Side-chain swaps in a minibinder against shikimate kinase

The binder covers a mostly helical surface of shikimate kinase, formed by a stretch near the N-terminus, an arginine-bearing helix and a helix near the C-terminus. The binder itself is a helical miniprotein of 87 residues. All structures and binding outcomes here are computed estimates, and none has been measured.

Target sequence: MERPRRMSRTLNAEEKPTPESPLPPRIFLVGFMGSGKTTIGRLLARRLGRPFIDLDERIVERTGQSISQIFAERGEAAFRKLETELINEVIGEPEAVISLGGGAFVSEANRRVIQANGVSIWLDCPFDIIVERLRGTGDRPLNTSPERLRRLLESRLSSYAQADLRIDAGRSHPLELVEKIIERLRHRSARQPSSA

Starting binder sequence: GREERERRGLREFRSFVRTILNYYIRKDGEARSRGGAATREVRRIFLRYIRAFYREYSEKFSANPALVARFRRIAEEAIAAYDRATA

Each variant carries one or more swaps in the binder and is compared with the parent, the best design up to that point.

1. Is predicted binding preserved, improved or reduced following Phe53Lys? It is greatly reduced. In the parent, Phe53 on helix 2 rests against the target's Arg42, Leu43 and Arg46, but the lysine variant cannot be placed reliably on the target. The likely trouble is that a nonpolar ring gives way to a positive charge beside arginines.

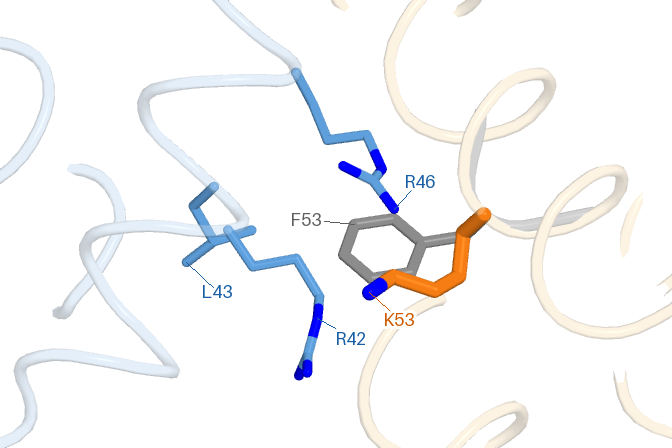
Phe53Lys is laid onto the parent's pose, with the old side chain gray, the new one orange, and target Arg42, Leu43 and Arg46 blue. These views use one predicted model apiece and draw its polar contacts as dashes; a bond that most other predictions lack is treated as absent in the text.

2. How would Tyr49Ile change the interaction with the target? It is predicted to weaken it severely. Tyr49, on binder helix 2, nestles among the target's Leu43, Arg46, Arg47 and Leu175, and with isoleucine no convincing complex emerges. A shorter, branched side chain probably cannot bridge these target helices as the ring does.

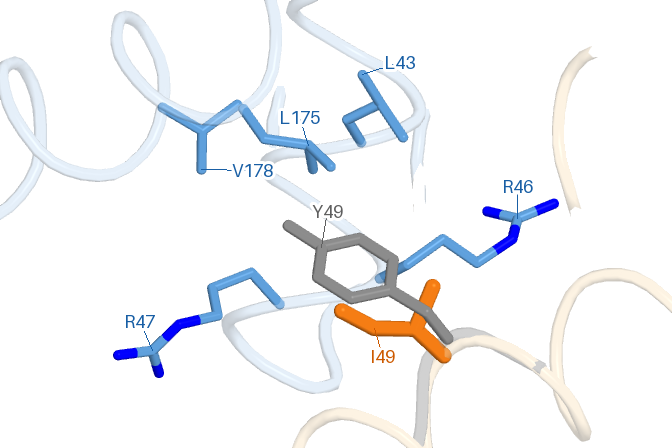
Tyr49Ile is laid onto the parent's pose, near target Leu43, Arg46, Arg47 and Leu175.

3. Is it true that Tyr49Lys would impair recognition of the target? True, predicted recognition is badly impaired. No dependable arrangement replaces the tyrosine's packing. Lysine has length but no flat face, and its charge presumably sits poorly near target Arg46 and Arg47.

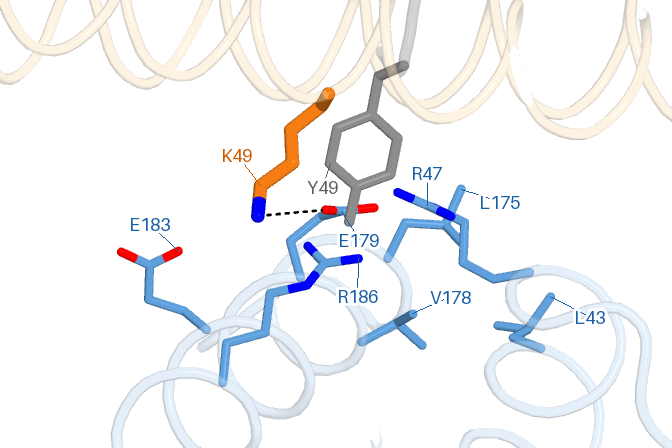
Tyr49Lys appears with target residues including Leu43, Arg47, Leu175 and Glu179.

4. What impact does Arg44Met have on binding strength? Computed strength is essentially unaffected, and the parent stays. Arg44, on binder helix 2, forms a salt bridge with target Glu15 but also lies near the positive charge of target Arg47. Methionine makes no lasting contact, so the loss of an attraction may be offset by the loss of a repulsion.

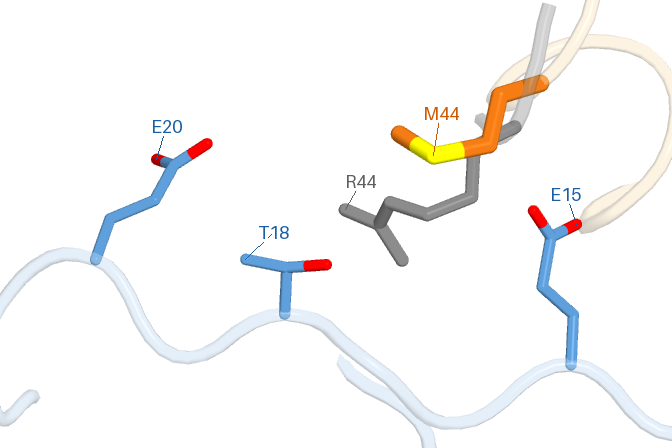
Arg44Met is shown with target Glu15, Thr18 and Glu20.

5. Does Tyr49Asp preserve, improve or reduce binding? It sharply reduces predicted binding. Aspartate keeps none of the tyrosine's contacts, and the binder shifts. Binder Arg51 loses its hydrogen bond to the backbone of target Ala13, while binder Glu76 leaves target Met7 and Ser8. Even a charge opposite to the nearby arginines seems a poor substitute for the ring.

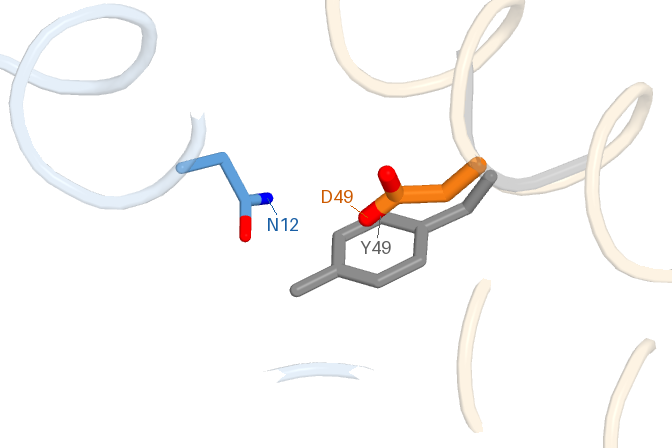
Tyr49Asp is shown with target Asn12, the old binder laid onto the new pose.

6. How would Tyr49Ala alter the interaction? It would greatly weaken the modelled interaction. Cutting the side chain to a methyl group removes the ring from its leucine and arginine neighbors on the target, and the binder's placement becomes uncertain. Since alanine adds neither charge nor bulk, the common fault of the swaps here is probably the loss of tyrosine itself.

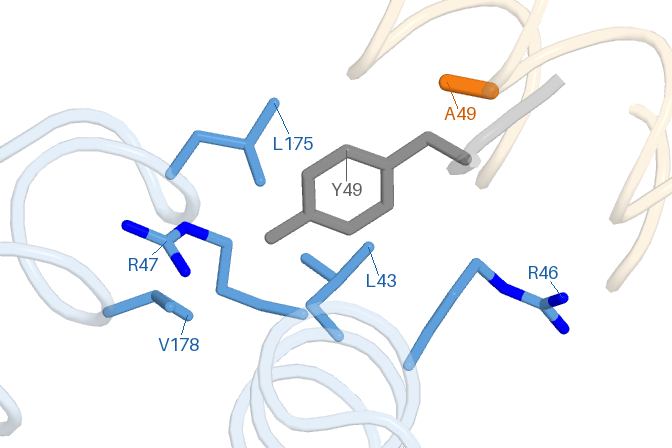
Tyr49Ala appears among target Leu43, Arg46, Arg47, Leu175 and Val178.

7. Would Tyr23Leu impair recognition of the target? Yes, predicted recognition suffers heavily. Tyr23, on binder helix 1, lies against the target's His173, Leu175 and Glu176, whereas the leucine variant finds no well-defined fit. This partly polar patch may need the breadth or the hydroxyl of tyrosine, both of which leucine lacks.

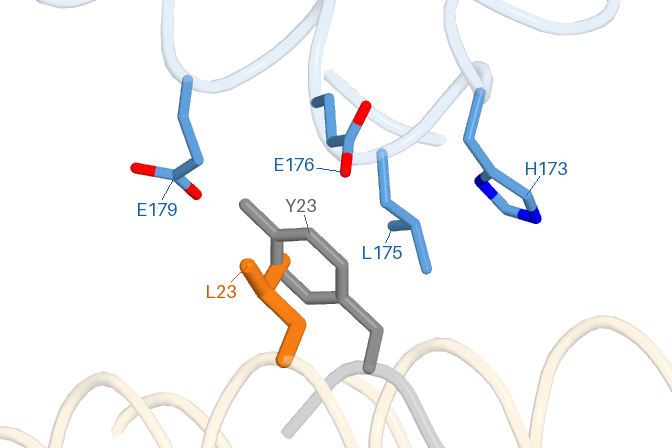
Tyr23Leu is drawn with target His173, Leu175, Glu176 and Glu179.

8. What is the effect of Tyr24Arg + Arg51Val + Tyr54Phe on binding strength? Predicted strength falls steeply. In the parent, Tyr24 on helix 1 touches target Leu175. On helix 2, Arg51 hydrogen-bonds to the backbone of target Thr10 and Ala13, and both it and Tyr54 meet target Leu11. Valine's side chain cannot make such bonds, but with simultaneous swaps and no trustworthy structure, this variant cannot assign the blame.

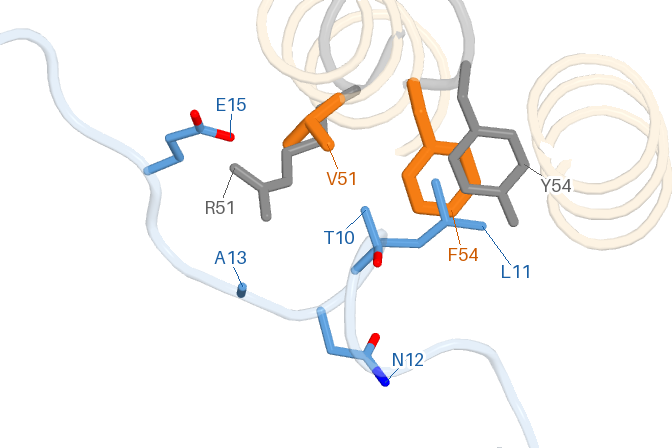
Arg51Val and Tyr54Phe are shown with target Thr10, Leu11, Asn12, Ala13 and Glu15.

9. Is binding preserved, improved or reduced following Ala52Glu + Ala75Ile + Glu76Trp? It is predicted to be roughly preserved, and the swaps are not kept. On binder helix 2, Glu52 only grazes target Arg46, where alanine sat snugly. On helix 3, Ile75 loses target Leu11, and Trp76 loses target Met7 and Ser8. The binder shifts, giving up some polar contacts on helix 2 while its Phe16, Thr19 and Ile20 reach target Thr39, Pro174 and Leu175, respectively. These gains may balance the losses.

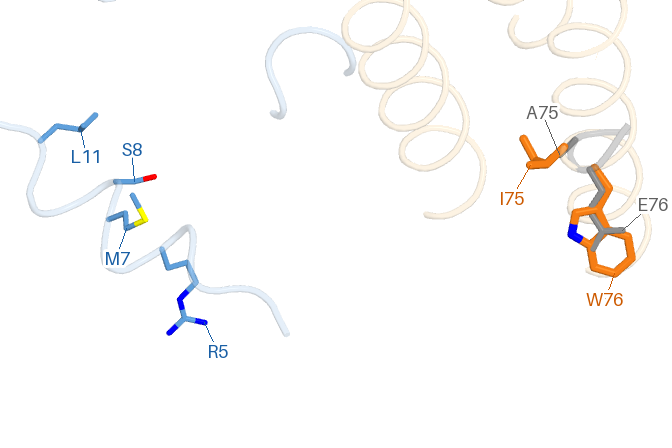
Glu76Trp and Ala75Ile appear with target Arg5, Met7, Ser8 and Leu11.

10. How would Tyr24Arg alone change the interaction? It is expected to weaken it drastically. The parent's Tyr24 leans on target Leu175, a nonpolar side chain that probably makes a poor partner for arginine, and the variant yields no credible complex. This swap could account for the outcome of variant 8, though that does not show its companions there to be harmless.

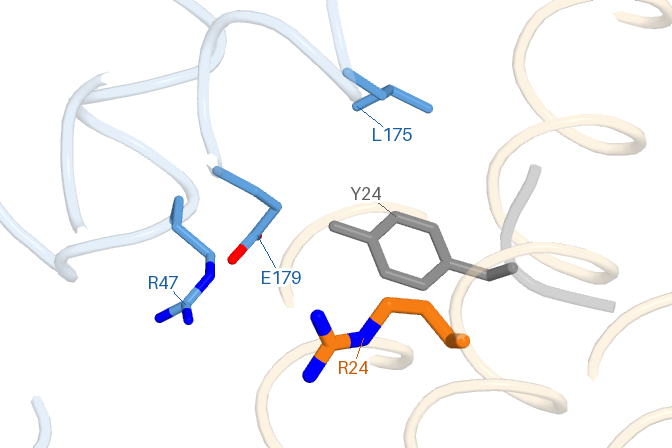
Tyr24Arg is drawn with target Arg47, Leu175 and Glu179.

11. Is it true that Glu56Gln would impair recognition? True, computed recognition is impaired, though less than by the losing swaps above. Glu56, on binder helix 2, forms salt bridges with target Arg42 and Arg46, while glutamine makes only a hydrogen bond to the latter. The side chains are similar in size, which suggests that the negative charge is what helps.

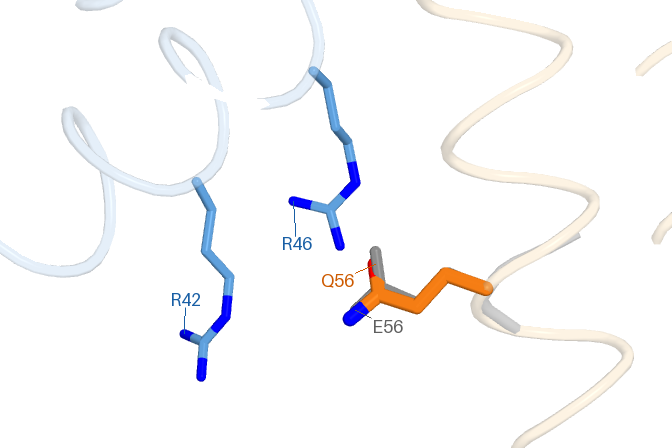
Glu56Gln is shown beside target Arg42 and Arg46.

12. What impact does Arg48Ile have on binding strength? Predicted strength increases, and this variant becomes the parent. Arg48, on binder helix 2, pairs with target Glu15 and hydrogen-bonds to the backbone of target Arg47, but it also presses a positive charge against that arginine. Isoleucine keeps only the packing against target Arg47, and binder Arg44 loses its own bridge to Glu15 as well. Nonpolar contact without repulsion apparently outweighs the lost polar bonds.

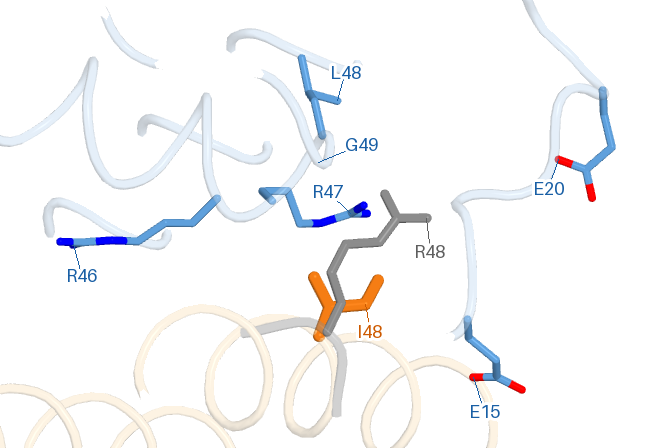
Arg48Ile appears with target residues including Glu15, Arg46 and Arg47.

13. Does Arg43Lys + Tyr54Asp + Ala75Val preserve, improve or reduce binding? Modelled binding is about preserved, so the parent stands. Binder position 43 loses a faint touch on target Thr10, and positions 54 and 75 part from target Leu11. The binder shifts, its Leu47 leaving target Thr10 and its Arg51 losing its hold on Thr10 and Leu11. The contacts do not explain why these losses cost so little.

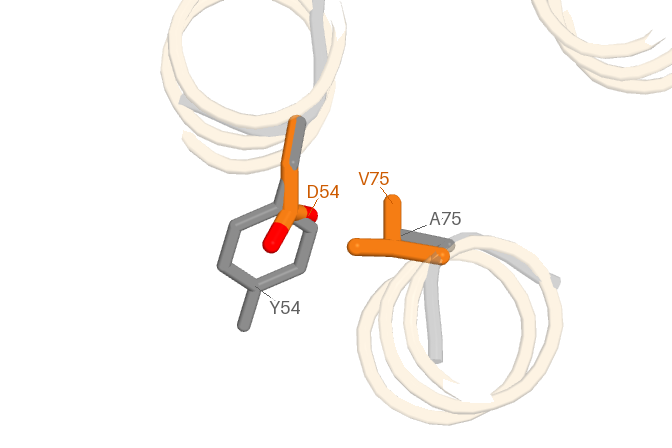
Tyr54Asp and Ala75Val are shown with the old binder laid onto the new pose.

14. How would Ile20Ser + Glu41Arg + Phe53Met change the interaction? It is predicted to strengthen it, and all three swaps pass into the new parent. On binder helix 2, Glu41 has no stable partner, whereas Arg41 forms a salt bridge with target Glu179, albeit near the like charge of target Arg47. Binder Arg44 is no longer close to that arginine. Met53 merely brushes target Arg46, against which the phenylalanine packs, and position 20 on helix 1 skims target Leu175 both before and after. The new bridge is a plausible cause, but no variant isolates it.

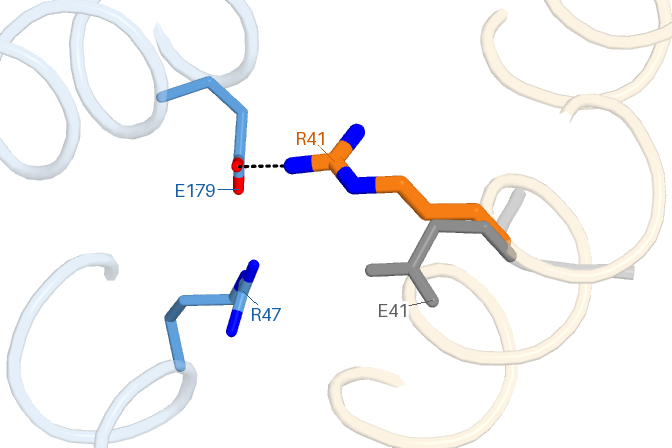
Glu41Arg is drawn with target Arg47 and Glu179.

15. Would Ala80Arg impair recognition of the target? No, predicted recognition stays about steady, and the parent is retained. On binder helix 3, Ala80 hardly reaches target Met7, while the longer arginine lies against it. Binder Arg44 also returns to the vicinity of target Arg47. The added packing may be too minor to matter, or may be cancelled by that repulsion.

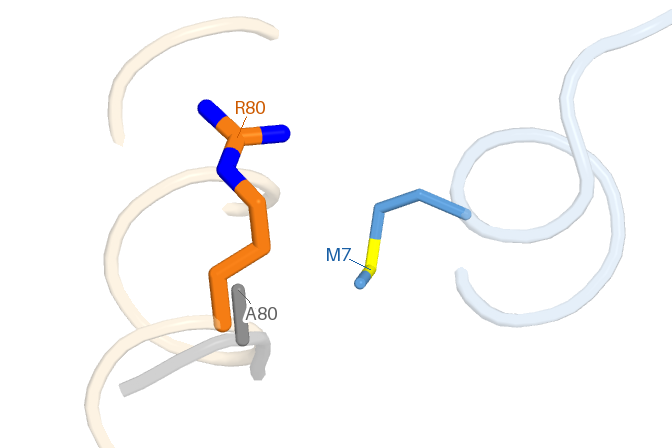
Ala80Arg is shown beside target Met7.

16. What does Ile79Glu do to binding strength? Computed strength hardly changes, and the swap is not carried forward. Ile79, on binder helix 3, contacts target Met7, Thr10 and Leu11, of which glutamate keeps only Met7. Binder Arg51 moves its packing from target Leu11 to Thr10, and binder Glu76 loses its hydrogen bond to target Ser8. As in variants 9 and 13, this side of the interface seems tolerant of rearrangement.

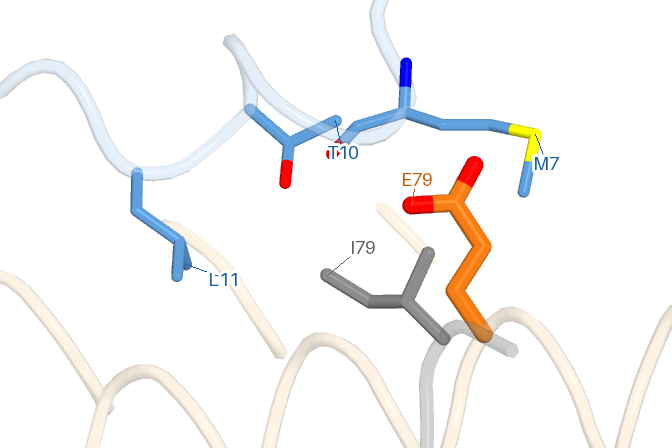
Ile79Glu appears with target Met7, Thr10 and Leu11.

The best design overall is variant 14, which carries Ile20Ser + Glu41Arg + Arg48Ile + Phe53Met. It is predicted to bind far better than the starting design, and its interface is modelled with confidence.

Final binder sequence: GREERERRGLREFRSFVRTSLNYYIRKDGEARSRGGAATRRVRRIFLIYIRAMYREYSEKFSANPALVARFRRIAEEAIAAYDRATA

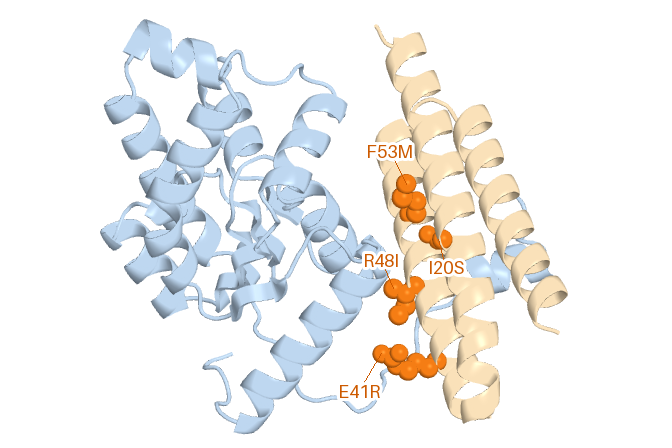
The whole final complex shows the target in pale blue and the binder in pale orange, with side chains that differ from the start as orange spheres.

The predictions favor a binder anchored by tyrosines around target Leu175. Binder Tyr49 links that leucine to target Leu43, Arg46 and Arg47, Tyr24 rests on it, and Tyr23 extends the contact to target His173 and Glu176. Every replacement tried at these positions is very costly, although other aromatic residues are untested.

Beside the target's arginines, the predictions favor an acidic side chain at binder position 56 and nonpolar ones at 48 and 53: isoleucine at 48, and phenylalanine or, in the combination tried, methionine at 53. Positive charge is best avoided at binder positions 24, 48, 49 and 53. Arginine at 41, which can pair with target Glu179, belongs to a favorable combination.

Binder positions 54, 75, 76, 79 and 80, facing the target's N-terminal stretch, appear more permissive, but no variant that changes them improves predicted binding.